# Reading an antibody interface with AcpXL

A loop methionine, with its long, flexible, nonpolar side chain, is the most distinctive residue of this site on the acyl carrier protein AcpXL from Betaproteobacteria. The binder is an antibody Fv with a heavy chain (HC) and a light chain (LC).

Target sequence: MEADEQIIEFLREELRSIKPALPRDWPLAAHFKQDLNLDSLDLVELVARIEQRYELMIPDADLPGFTSLEALHAYIVERVSA

Starting design: VH: QVQLVQSGAEVKKPGSSVKVSCKASGGTVILVNVSWVRQAPGQGLEWMGWIHTAAGITNYAQKFQGRVIITADESSNTAYMELNSLKSEDTAVYYCAKLIRFVSLSRRRSVTQALGIWGQGTMVTVSS VL: DIVLTQTPLSLPVSLGDQASISCRSSQSYLNEYGNTDLHWYLQKPGQSPKLLIYKVSDRASGVPDRFSGSGSGTDFTLKISRVEAEDLGVYFCSQLLPGKRWTFGAGTKLELK

Here is the predicted structure of the unmutated complex.
Amino acid sequence: MEADEQIIEFLREELRSIKPALPRDWPLAAHFKQDLNLDSLDLVELVARIEQRYELMIPDADLPGFTSLEALHAYIVERVSA
Amino acid sequence: QVQLVQSGAEVKKPGSSVKVSCKASGGTVILVNVSWVRQAPGQGLEWMGWIHTAAGITNYAQKFQGRVIITADESSNTAYMELNSLKSEDTAVYYCAKLIRFVSLSRRRSVTQALGIWGQGTMVTVSS
Amino acid sequence: DIVLTQTPLSLPVSLGDQASISCRSSQSYLNEYGNTDLHWYLQKPGQSPKLLIYKVSDRASGVPDRFSGSGSGTDFTLKISRVEAEDLGVYFCSQLLPGKRWTFGAGTKLELK
């Protein structure tokens, strides 16, 4: 069980801003492209907002792993703590 | 330029608590990545802990675990450090310091982090 | 955990002297990008610490080039080529540790003879 819902709430809010058609809630493991129909431009925009919010520099090589809220949450926790 | 302004000096009795504030101003920074560092009179610098306000994540030095609570209020761009069960040995100047990032323009992935912006310090005196 | 040892603890100088301060780490550490997050701070009397040198050798903004840092692994040095009155104070080295924690050396007081 994750202990920090603050990151998940941020990610949901930003994704709904980027793609308003998204439901209010969806599973943490739901695949951004396959299940939520997000495209590459949506993901690039989300990454930019994550970088700004959390003061991160996200390597391009890490982007293919950004497939769900669950994956992004784990990534952000690791990067801010490392 | 970002500045960190801390609350005023405090005189406390043993066994009580103190809460020091640290407000960021003069910049556009909304997210606060802040460490607390103390310095007893005539002594060196001792790192106490940090908070990443956007992530809600804290990390405390082992020595202060269980006595220190670091919090933040994003709406006021202010971080707080509370130290409980004060002892005379806790007499010190308490600093907040903001983590800043240095990125090499020649390599996007070359990142260095340092405590680059410091508050003016808050003297906390613990005496009976 | 990781301890930084500074020598000397007190360094009396005359203005115009060269000064050299050592910082030894009990354990080498590279951050996730392969950099050594070893930094130097100057604390002038009555002031808070200010960042002087970052990443072993890079001068912070506004720091004169008479300050230079060097070293690798566990051995690091700060040099001042010609000490000026404004350089007096206490110098601290600092190292970033896993978990974004920090440790500091005990400090070196640069003072007039």
């Amino acid at each position: 069980m994750e202990a920090d819902e603050q990151i998940i709430e941020f990610l949901r809010e930003e994704l709904r801003s980027i793609k308003p058609a998204l439901p209010r809630d969806w599973p943490l493991a739901a695949h951004f492209k396959q299940d939520l129909n997000l495209d590459s431009l949506d993901l690039v925009e989300l990454v930019a907002r994550i970088e700004q919010r959390y003061e991160l520099m996200i390597p391009d090589a890490d982007l293919p792993g950004f497939t769900s809220l669950e994956a992004l949450h784990a990534y952000i926790v690791e990067r801010v703590s490392a | 330029q970002v500045q960190l302004v801390q609350s005023g000096a405090e005189v406390k009795k043993p066994g009580s608590s103190v809460k020091v504030s640290c407000k960021a101003s003069g910049g556009t920074v909304i997210l606060v990545n802040v460490s607390w560092v103390r310095q007893a009179p005539g002594q060196g610098l001792e790192w106490m802990g940090w908070i990443h306000t956007a992530a809600g994540i804290t990390n405390y030095a082992q020595k202060f675990q269980g006595r220190v609570i670091i919090t933040a209020d994003e709406s006021s761009n202010t971080a707080y450090m509370e130290l409980n069960s004060l002892k005379s040995e806790d007499t010190a100047v308490y600093y907040c310091a903001k983590l800043i990032r240095f990125v090499s323009l020649s390599r996007r992935r070359s990142v260095t982090q340092a405590l680059g912006i410091w508050g003016q310090g808050t003297m906390v005196t613990v005496s009976s | 955990d990781i301890v930084l040892t500074q020598t000397p603890l007190s360094l009396p100088v005359s203005l115009g002297d060269q000064a050299s301060i050592s910082c030894r780490s009990s354990q080498s550490y590279l951050n996730e990008y392969g950099n050594t997050d070893l930094h130097w701070y100057l604390q002038k009397p009555g002031q808070s610490p200010k960042l002087l040198i970052y990443k072993v050798s890079d001068r912070a903004s506004g720091v004169p080039d008479r300050f230079s840092g060097s070293g690798s692994g566990t051995d690091f040095t700060l040099k001042i080529s010609r000490v000026e009155a404004e350089d007096l104070g206490v110098y601290f080295c600092s190292q970033l540790l896993p978990g974004k924690r920090w440790t500091f050396g005990a400090g070196t007081k640069l003072e007039l003879k």

All structures here are predictions, and every judgment about binding is computed from them rather than measured.

Numbering runs sequentially along each chain. Binder residues carry HC or LC, and residues without a chain label belong to the target. Each variant is built on the best design so far and compared with it, beginning with the starting design, which has no reliable predicted placement on the target.

## CDR-L1 and the methionine loop

The combined HC V103I and LC E32F change is predicted to help binding greatly. The binder now has a defined position, in which LC F32 of CDR-L1 rests against the target's P59, R79 and A82, while HC I103 of CDR-H3 only grazes M57. A phenyl ring plausibly suits proline, alanine and the hydrocarbon stem of arginine better than a charged glutamate does, although the two replacements are not tested separately. Both are carried forward.

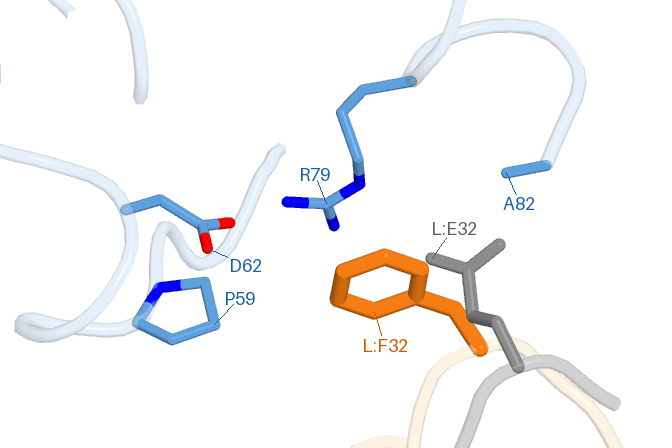
LC E32F beside P59, D62, R79 and A82, with the old side chain gray, the new one orange and target residues blue. Dashes in these pictures mark polar contacts in a single prediction; the text goes by what most predictions agree on, which may be fewer bonds.

## The heavy chain around R53, Y54 and E55

The binder bearing HC V29K, V32Y, H52W and R101N is expected to engage the target far less tightly than the best design so far. Beforehand, HC H52 in CDR-H2 hydrogen-bonds to the Y54 backbone and lies against Y54 and V80. HC V32 in CDR-H1 and HC R101 in CDR-H3 both meet E55, while HC V29 makes no lasting contact. The variant cannot be placed reliably, perhaps because the larger rings crowd this surface.

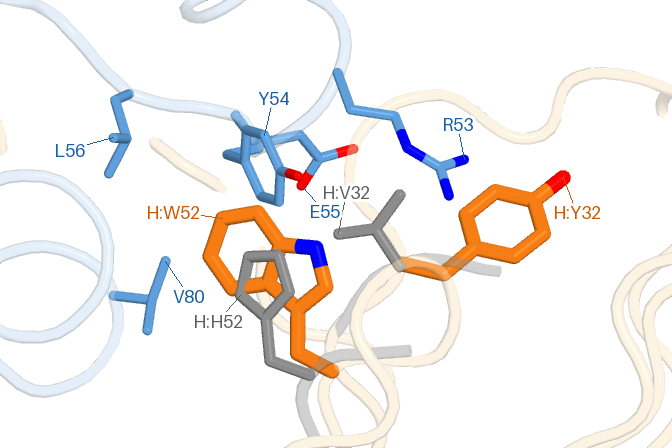
HC H52W and V32Y, laid onto the earlier design's pose, near Y54, E55 and V80.

Pairing HC A54E with LC Y33Q leaves a far weaker predicted binder, with no dependable position on the target. In the parent, HC A54 in CDR-H2 touches R53 and Y54, and its backbone hydrogen-bonds to Q6. LC Y33 lies on M57 and hydrogen-bonds to both the M57 backbone and R79. Glutamine can form hydrogen bonds but lacks tyrosine's broad face, which may matter here, though the glutamate could also be responsible.

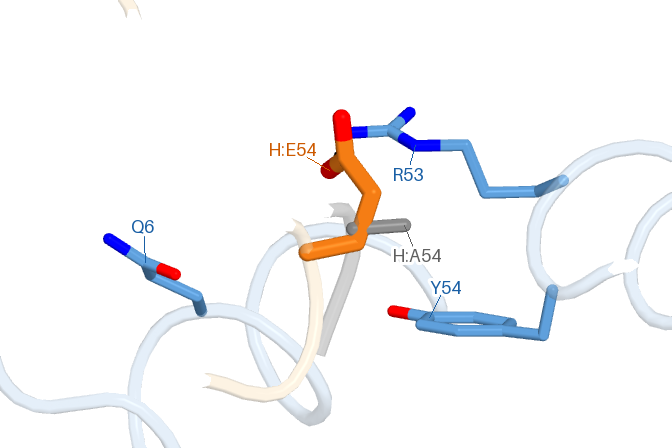
HC A54E with target residues Q6, R53 and Y54.

With HC A54K and LC F32I, the variant's predicted engagement with the target intensifies. HC K54 still lies against R53 and Y54, despite bringing its positive charge near that of R53. LC I32 keeps R79 and A82 but loses P59.

Elsewhere, HC N33 gains a hydrogen bond to E55, HC Q113 gains one to the A82 backbone, and HC W50 meets V80. The salt bridge from HC E74 to R53 disappears, as does the bond from LC Y33 to R79. The replaced residues' own contacts do not explain the gain, so it may come from this wider adjustment. Both replacements are kept.

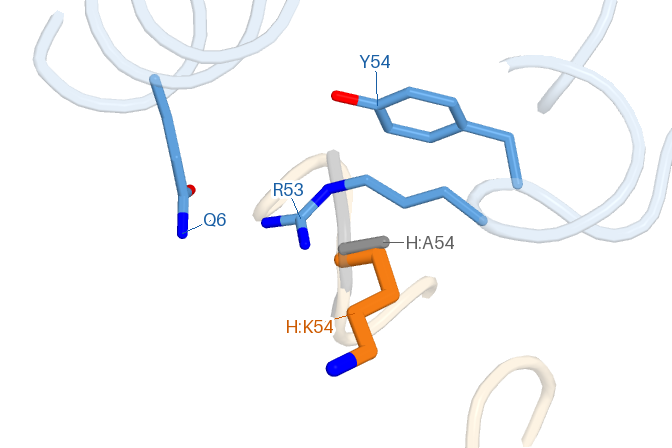
HC A54K with target residues Q6, R53 and Y54.

## CDR-L3, CDR-H3 and the target's tail

Let's talk about HC I30T with LC K100L. The pair hurts predicted binding. HC position 30 in CDR-H1 only brushes E55 with either side chain. In CDR-L3, LC K100 hydrogen-bonds to the backbones of V80 and A82; leucine gives up those bonds, keeps the backbone pairing with S81, and touches S81 and A82.

HC R101 gains a bond to the E55 backbone, but the recent HC N33 and HC Q113 bonds vanish, along with the backbone bond between LC G99 and S81. Lost hydrogen bonding may outweigh the added packing in this setting.

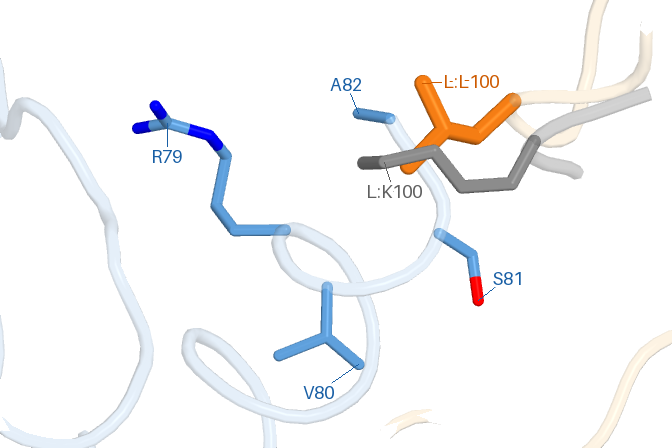
LC K100L alongside target residues R79, V80, S81 and A82.

Summary for HC R109G with LC K100Y: a large predicted setback, with no trustworthy bound arrangement. HC R109 in CDR-H3 had leaned on M57, and glycine both removes that side chain and tends to loosen a loop. Tyrosine, meanwhile, puts a bulky ring where lysine had bonded to the target's tail. Either could account for the loss.

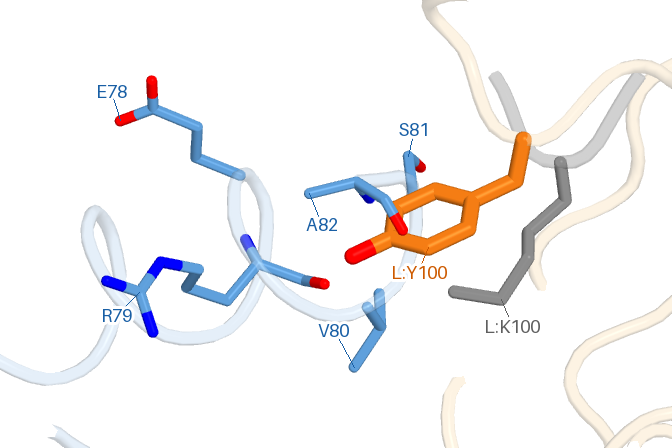
LC K100Y, laid onto the earlier design's pose, beside target residues E78 through A82.

The joint change of HC R101L and V111P with LC I32F and K100L is predicted to help binding. In CDR-H3, HC L101 contacts L56 where arginine had contacted E55, and HC P111 takes over valine's place against M57. LC F32 recovers P59, and LC Y33 again bonds to R79. LC L100 once more trades lysine's hydrogen bonds for packing against A82.

The HC N33 bond to E55 is lost, as are the contacts of HC W50 with V80 and HC A55 with Y54. Better nonpolar matching and a stiffer loop may explain the net gain. Notice that LC K100L appears in both a setback and an improvement, so its own effect is unresolved. All four replacements go forward.

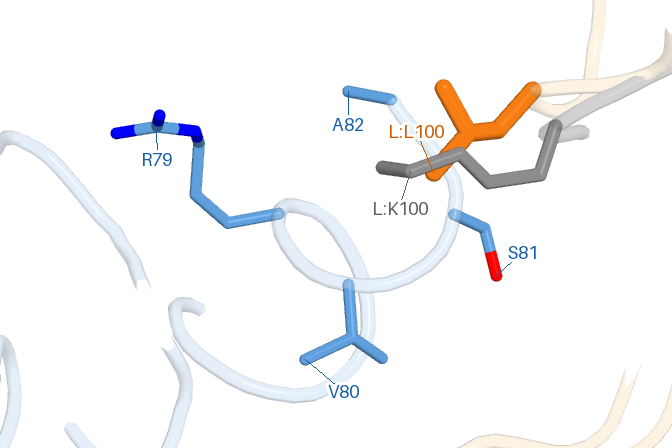
LC K100L shown with R79, V80, S81 and A82 of the target.

## CDR-H2 and CDR-L1 along the C-terminal helix

The binder bearing HC W50V and H52F is modelled as engaging the target far less tightly than the best design so far, and it finds no convincing position. In the parent's CDR-H2, HC W50 rests on S81 while HC H52 contacts Y54 and V80. Valine offers much less surface than tryptophan, and phenylalanine cannot make histidine's hydrogen bond to the Y54 backbone. Together with the earlier HC H52W variant, this suggests that an aromatic ring alone may not suffice.

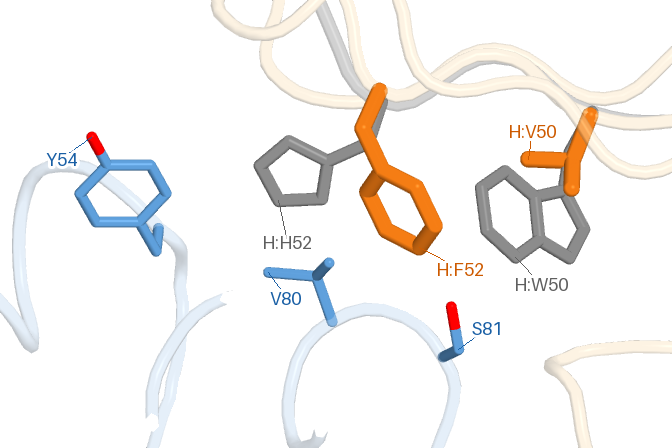
HC H52F and W50V, overlaid on the earlier design's pose, with Y54, V80 and S81.

Combining HC T53A, I57V and P111V with LC Y33K leaves a much weaker binder in the prediction. Beforehand, the HC T53 backbone bonds to Q6, HC I57 touches V77, and both HC P111 and LC Y33 lie against M57. No reliable complex is available to show the new contacts. LC Y33K is a reasonable suspect, because it removes the ring from M57 and puts a positive charge where tyrosine had bonded to R79.

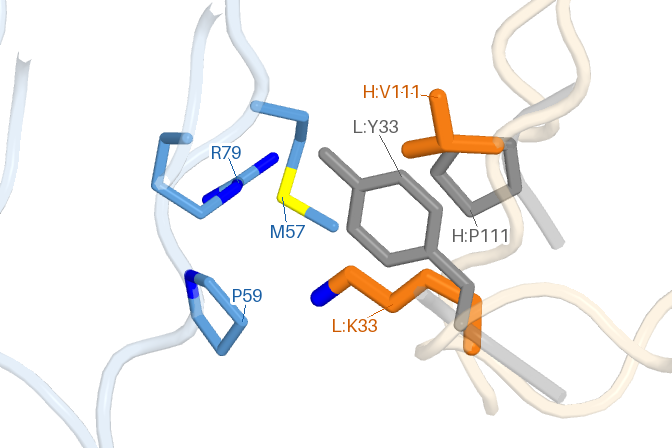
LC Y33K and HC P111V, overlaid on the earlier design's pose, with M57, P59 and R79.

With HC I30V and LC F32N, Y33L and G99I, the variant's computed engagement fades sharply, and its placement becomes uncertain. HC I30 and LC G99 had only skimmed E55 and S81, respectively, whereas the two CDR-L1 rings together covered M57, P59, R79 and A82. Losing both rings is a likely cause, although isoleucine might also distort CDR-L3 where glycine fitted.

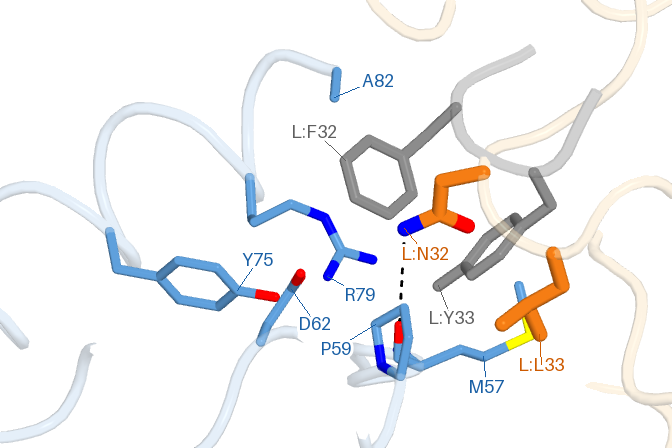
LC F32N and Y33L near target residues M57, P59, R79 and A82.

Let's turn to HC I57V with LC F32R. This pair is expected to hurt binding badly. HC V57 touches V80 in place of V77, and HC A55 regains Y54. LC R32 forms a salt bridge with E78, but it loses P59 and A82 and sits against the like-charged R79. The new salt bridge apparently cannot make up for the lost packing and nearby repulsion.

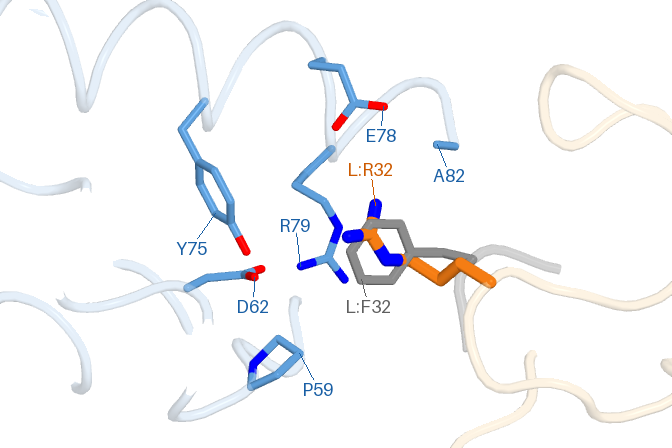
LC F32R near target residues P59, E78, R79 and A82.

Summary for HC N33V with LC F32W: a large computed setback, leaving no clear binding position. HC N33 in CDR-H1 had made only glancing contact with V80. Tryptophan keeps an aromatic ring at LC position 32 but may be too large for the patch formed by P59, R79 and A82. The asparagine could equally matter for loop shape.

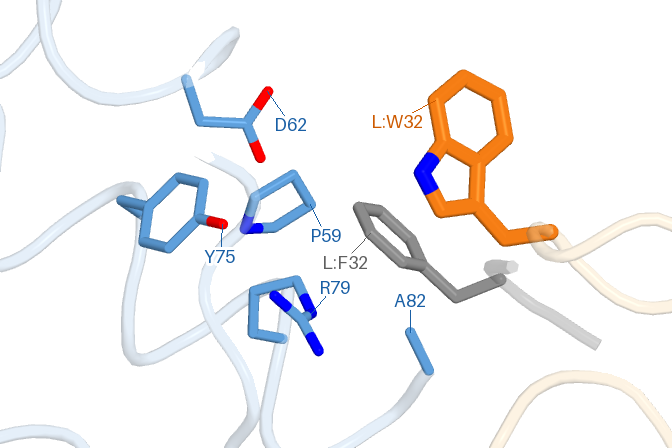
LC F32W, laid onto the earlier design's pose, with P59, Y75, R79 and A82.

## CDR-H1 and CDR-H2 beside E55 and Q6

The HC V32P and K54A change is predicted to hurt binding severely, and the binder can no longer be placed with confidence. HC V32 had rested against E55, while HC K54 lay along R53 and Y54 and bonded to Q6 through its backbone. Proline restricts the backbone and may reshape CDR-H1, and alanine offers less packing surface than lysine.

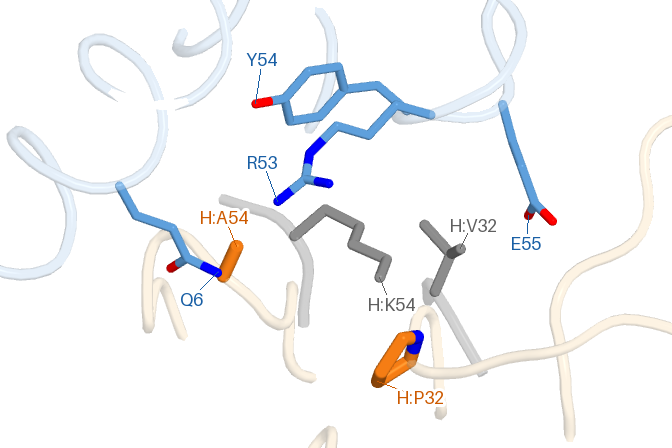
HC K54A and V32P, laid onto the earlier design's pose, with Q6, R53, Y54 and E55.

The binder bearing HC V32P and LC L100G is expected to hold the target far less tightly than the best design so far. Its position is also unresolved. Proline again replaces the valine next to E55, and glycine removes the side chain that lay against S81 and A82. Glycine could still pair with the S81 backbone in principle, but its flexibility may make that pairing harder to maintain.

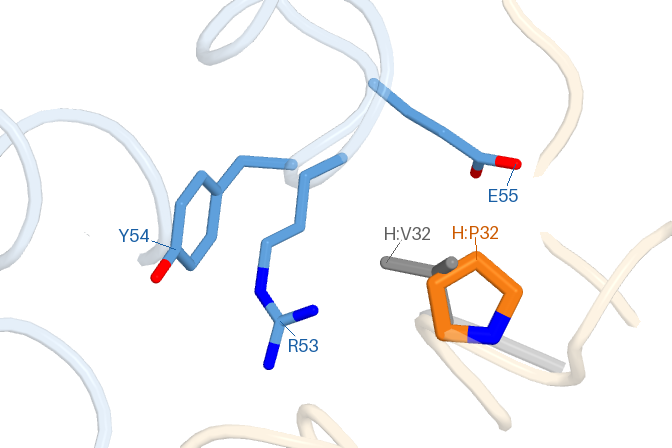
HC V32P, overlaid on the earlier design's pose, near R53, Y54 and E55.

Together, HC V32P, K54A and F102R and LC L100K leave a far weaker predicted binder. HC P32 loses steady contact with the target, and HC A54 keeps R53 and Y54 but lacks the Q6 bond. HC R102 in CDR-H3 just reaches M57, where phenylalanine had no lasting contact. LC K100 bonds to the A82 backbone but loses leucine's hold on S81, and LC Y33 no longer lies on M57.

New hydrogen bonds from HC N33 to E55 and LC G99 to S81, plus a salt bridge from HC E74 to R53, do not rescue it. Every variant containing HC V32P fares badly, which casts suspicion on that proline without isolating it.

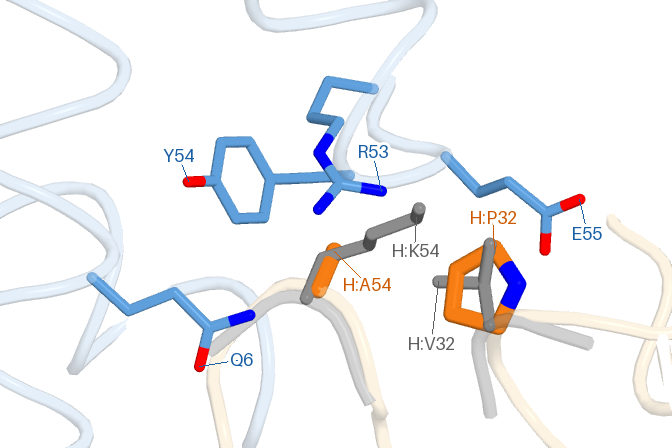
HC K54A and V32P with target residues Q6, R53, Y54 and E55.

With HC T53Q and K54L, the variant's predicted engagement falls away steeply, and no credible complex emerges. Both original residues bond to Q6 through their backbones, and HC K54 also lies against R53 and Y54. New side chains need not break backbone bonds, so the contacts give no direct explanation; an altered CDR-H2 shape is one possibility.

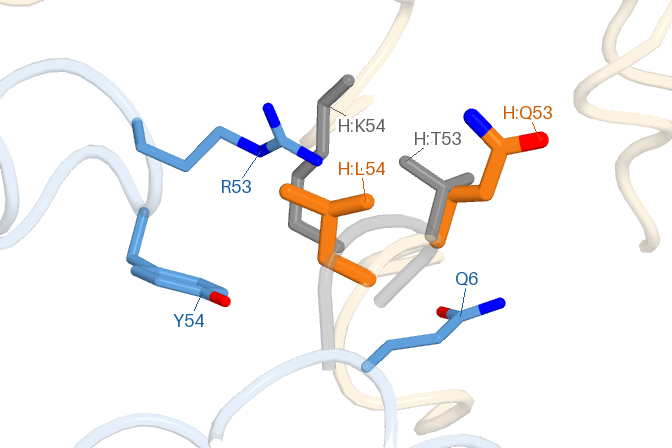
HC K54L and T53Q with target residues Q6, R53 and Y54.

## The interface as a whole

The best design overall is the seventh variant, which carries HC A54K, R101L, V103I and V111P with LC E32F and K100L. It is predicted to bind far better than the starting design, and its interface is modelled with confidence.

Final design: VH: QVQLVQSGAEVKKPGSSVKVSCKASGGTVILVNVSWVRQAPGQGLEWMGWIHTKAGITNYAQKFQGRVIITADESSNTAYMELNSLKSEDTAVYYCAKLILFISLSRRRSPTQALGIWGQGTMVTVSS VL: DIVLTQTPLSLPVSLGDQASISCRSSQSYLNFYGNTDLHWYLQKPGQSPKLLIYKVSDRASGVPDRFSGSGSGTDFTLKISRVEAEDLGVYFCSQLLPGLRWTFGAGTKLELK

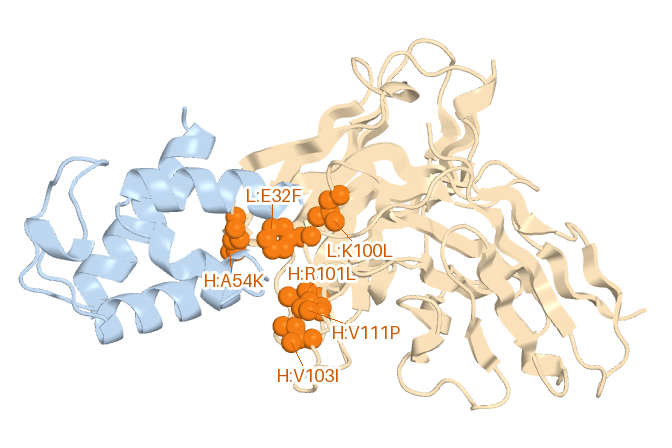
The final complex, with the target pale blue, the binder pale orange and side chains that differ from the start as orange spheres.

Because replacements always come in groups here, preferences at single positions are inferences. Around the methionine loop, the predictions favor nonpolar surfaces: HC L101 on L56, HC P111 on M57, and LC F32 across P59, R79 and A82, with isoleucine a workable alternative at LC position 32. They also favor LC Y33, which combines a ring against M57 with hydrogen bonding. At the tail, LC L100 pairs with the S81 backbone while packing against S81 and A82, and lysine can serve there in some settings.

In CDR-H2, the favored arrangement has a hydrogen-bonding HC H52 at Y54, the backbones of HC T53 and HC K54 at Q6, and a broad HC W50 ring on S81. Nonpolar HC A55 meets I7 and V80, and HC I57 meets V77. Nearby, E55 receives packing from HC V32 and a salt bridge from HC K98.

The predictions disfavor variants that put proline at HC position 32, swap HC H52 for another ring, remove LC Y33, or place a charged, polar or oversized residue at LC position 32. On this target, they suggest preserving fitted packing and backbone hydrogen bonds rather than trading them for an extra salt bridge.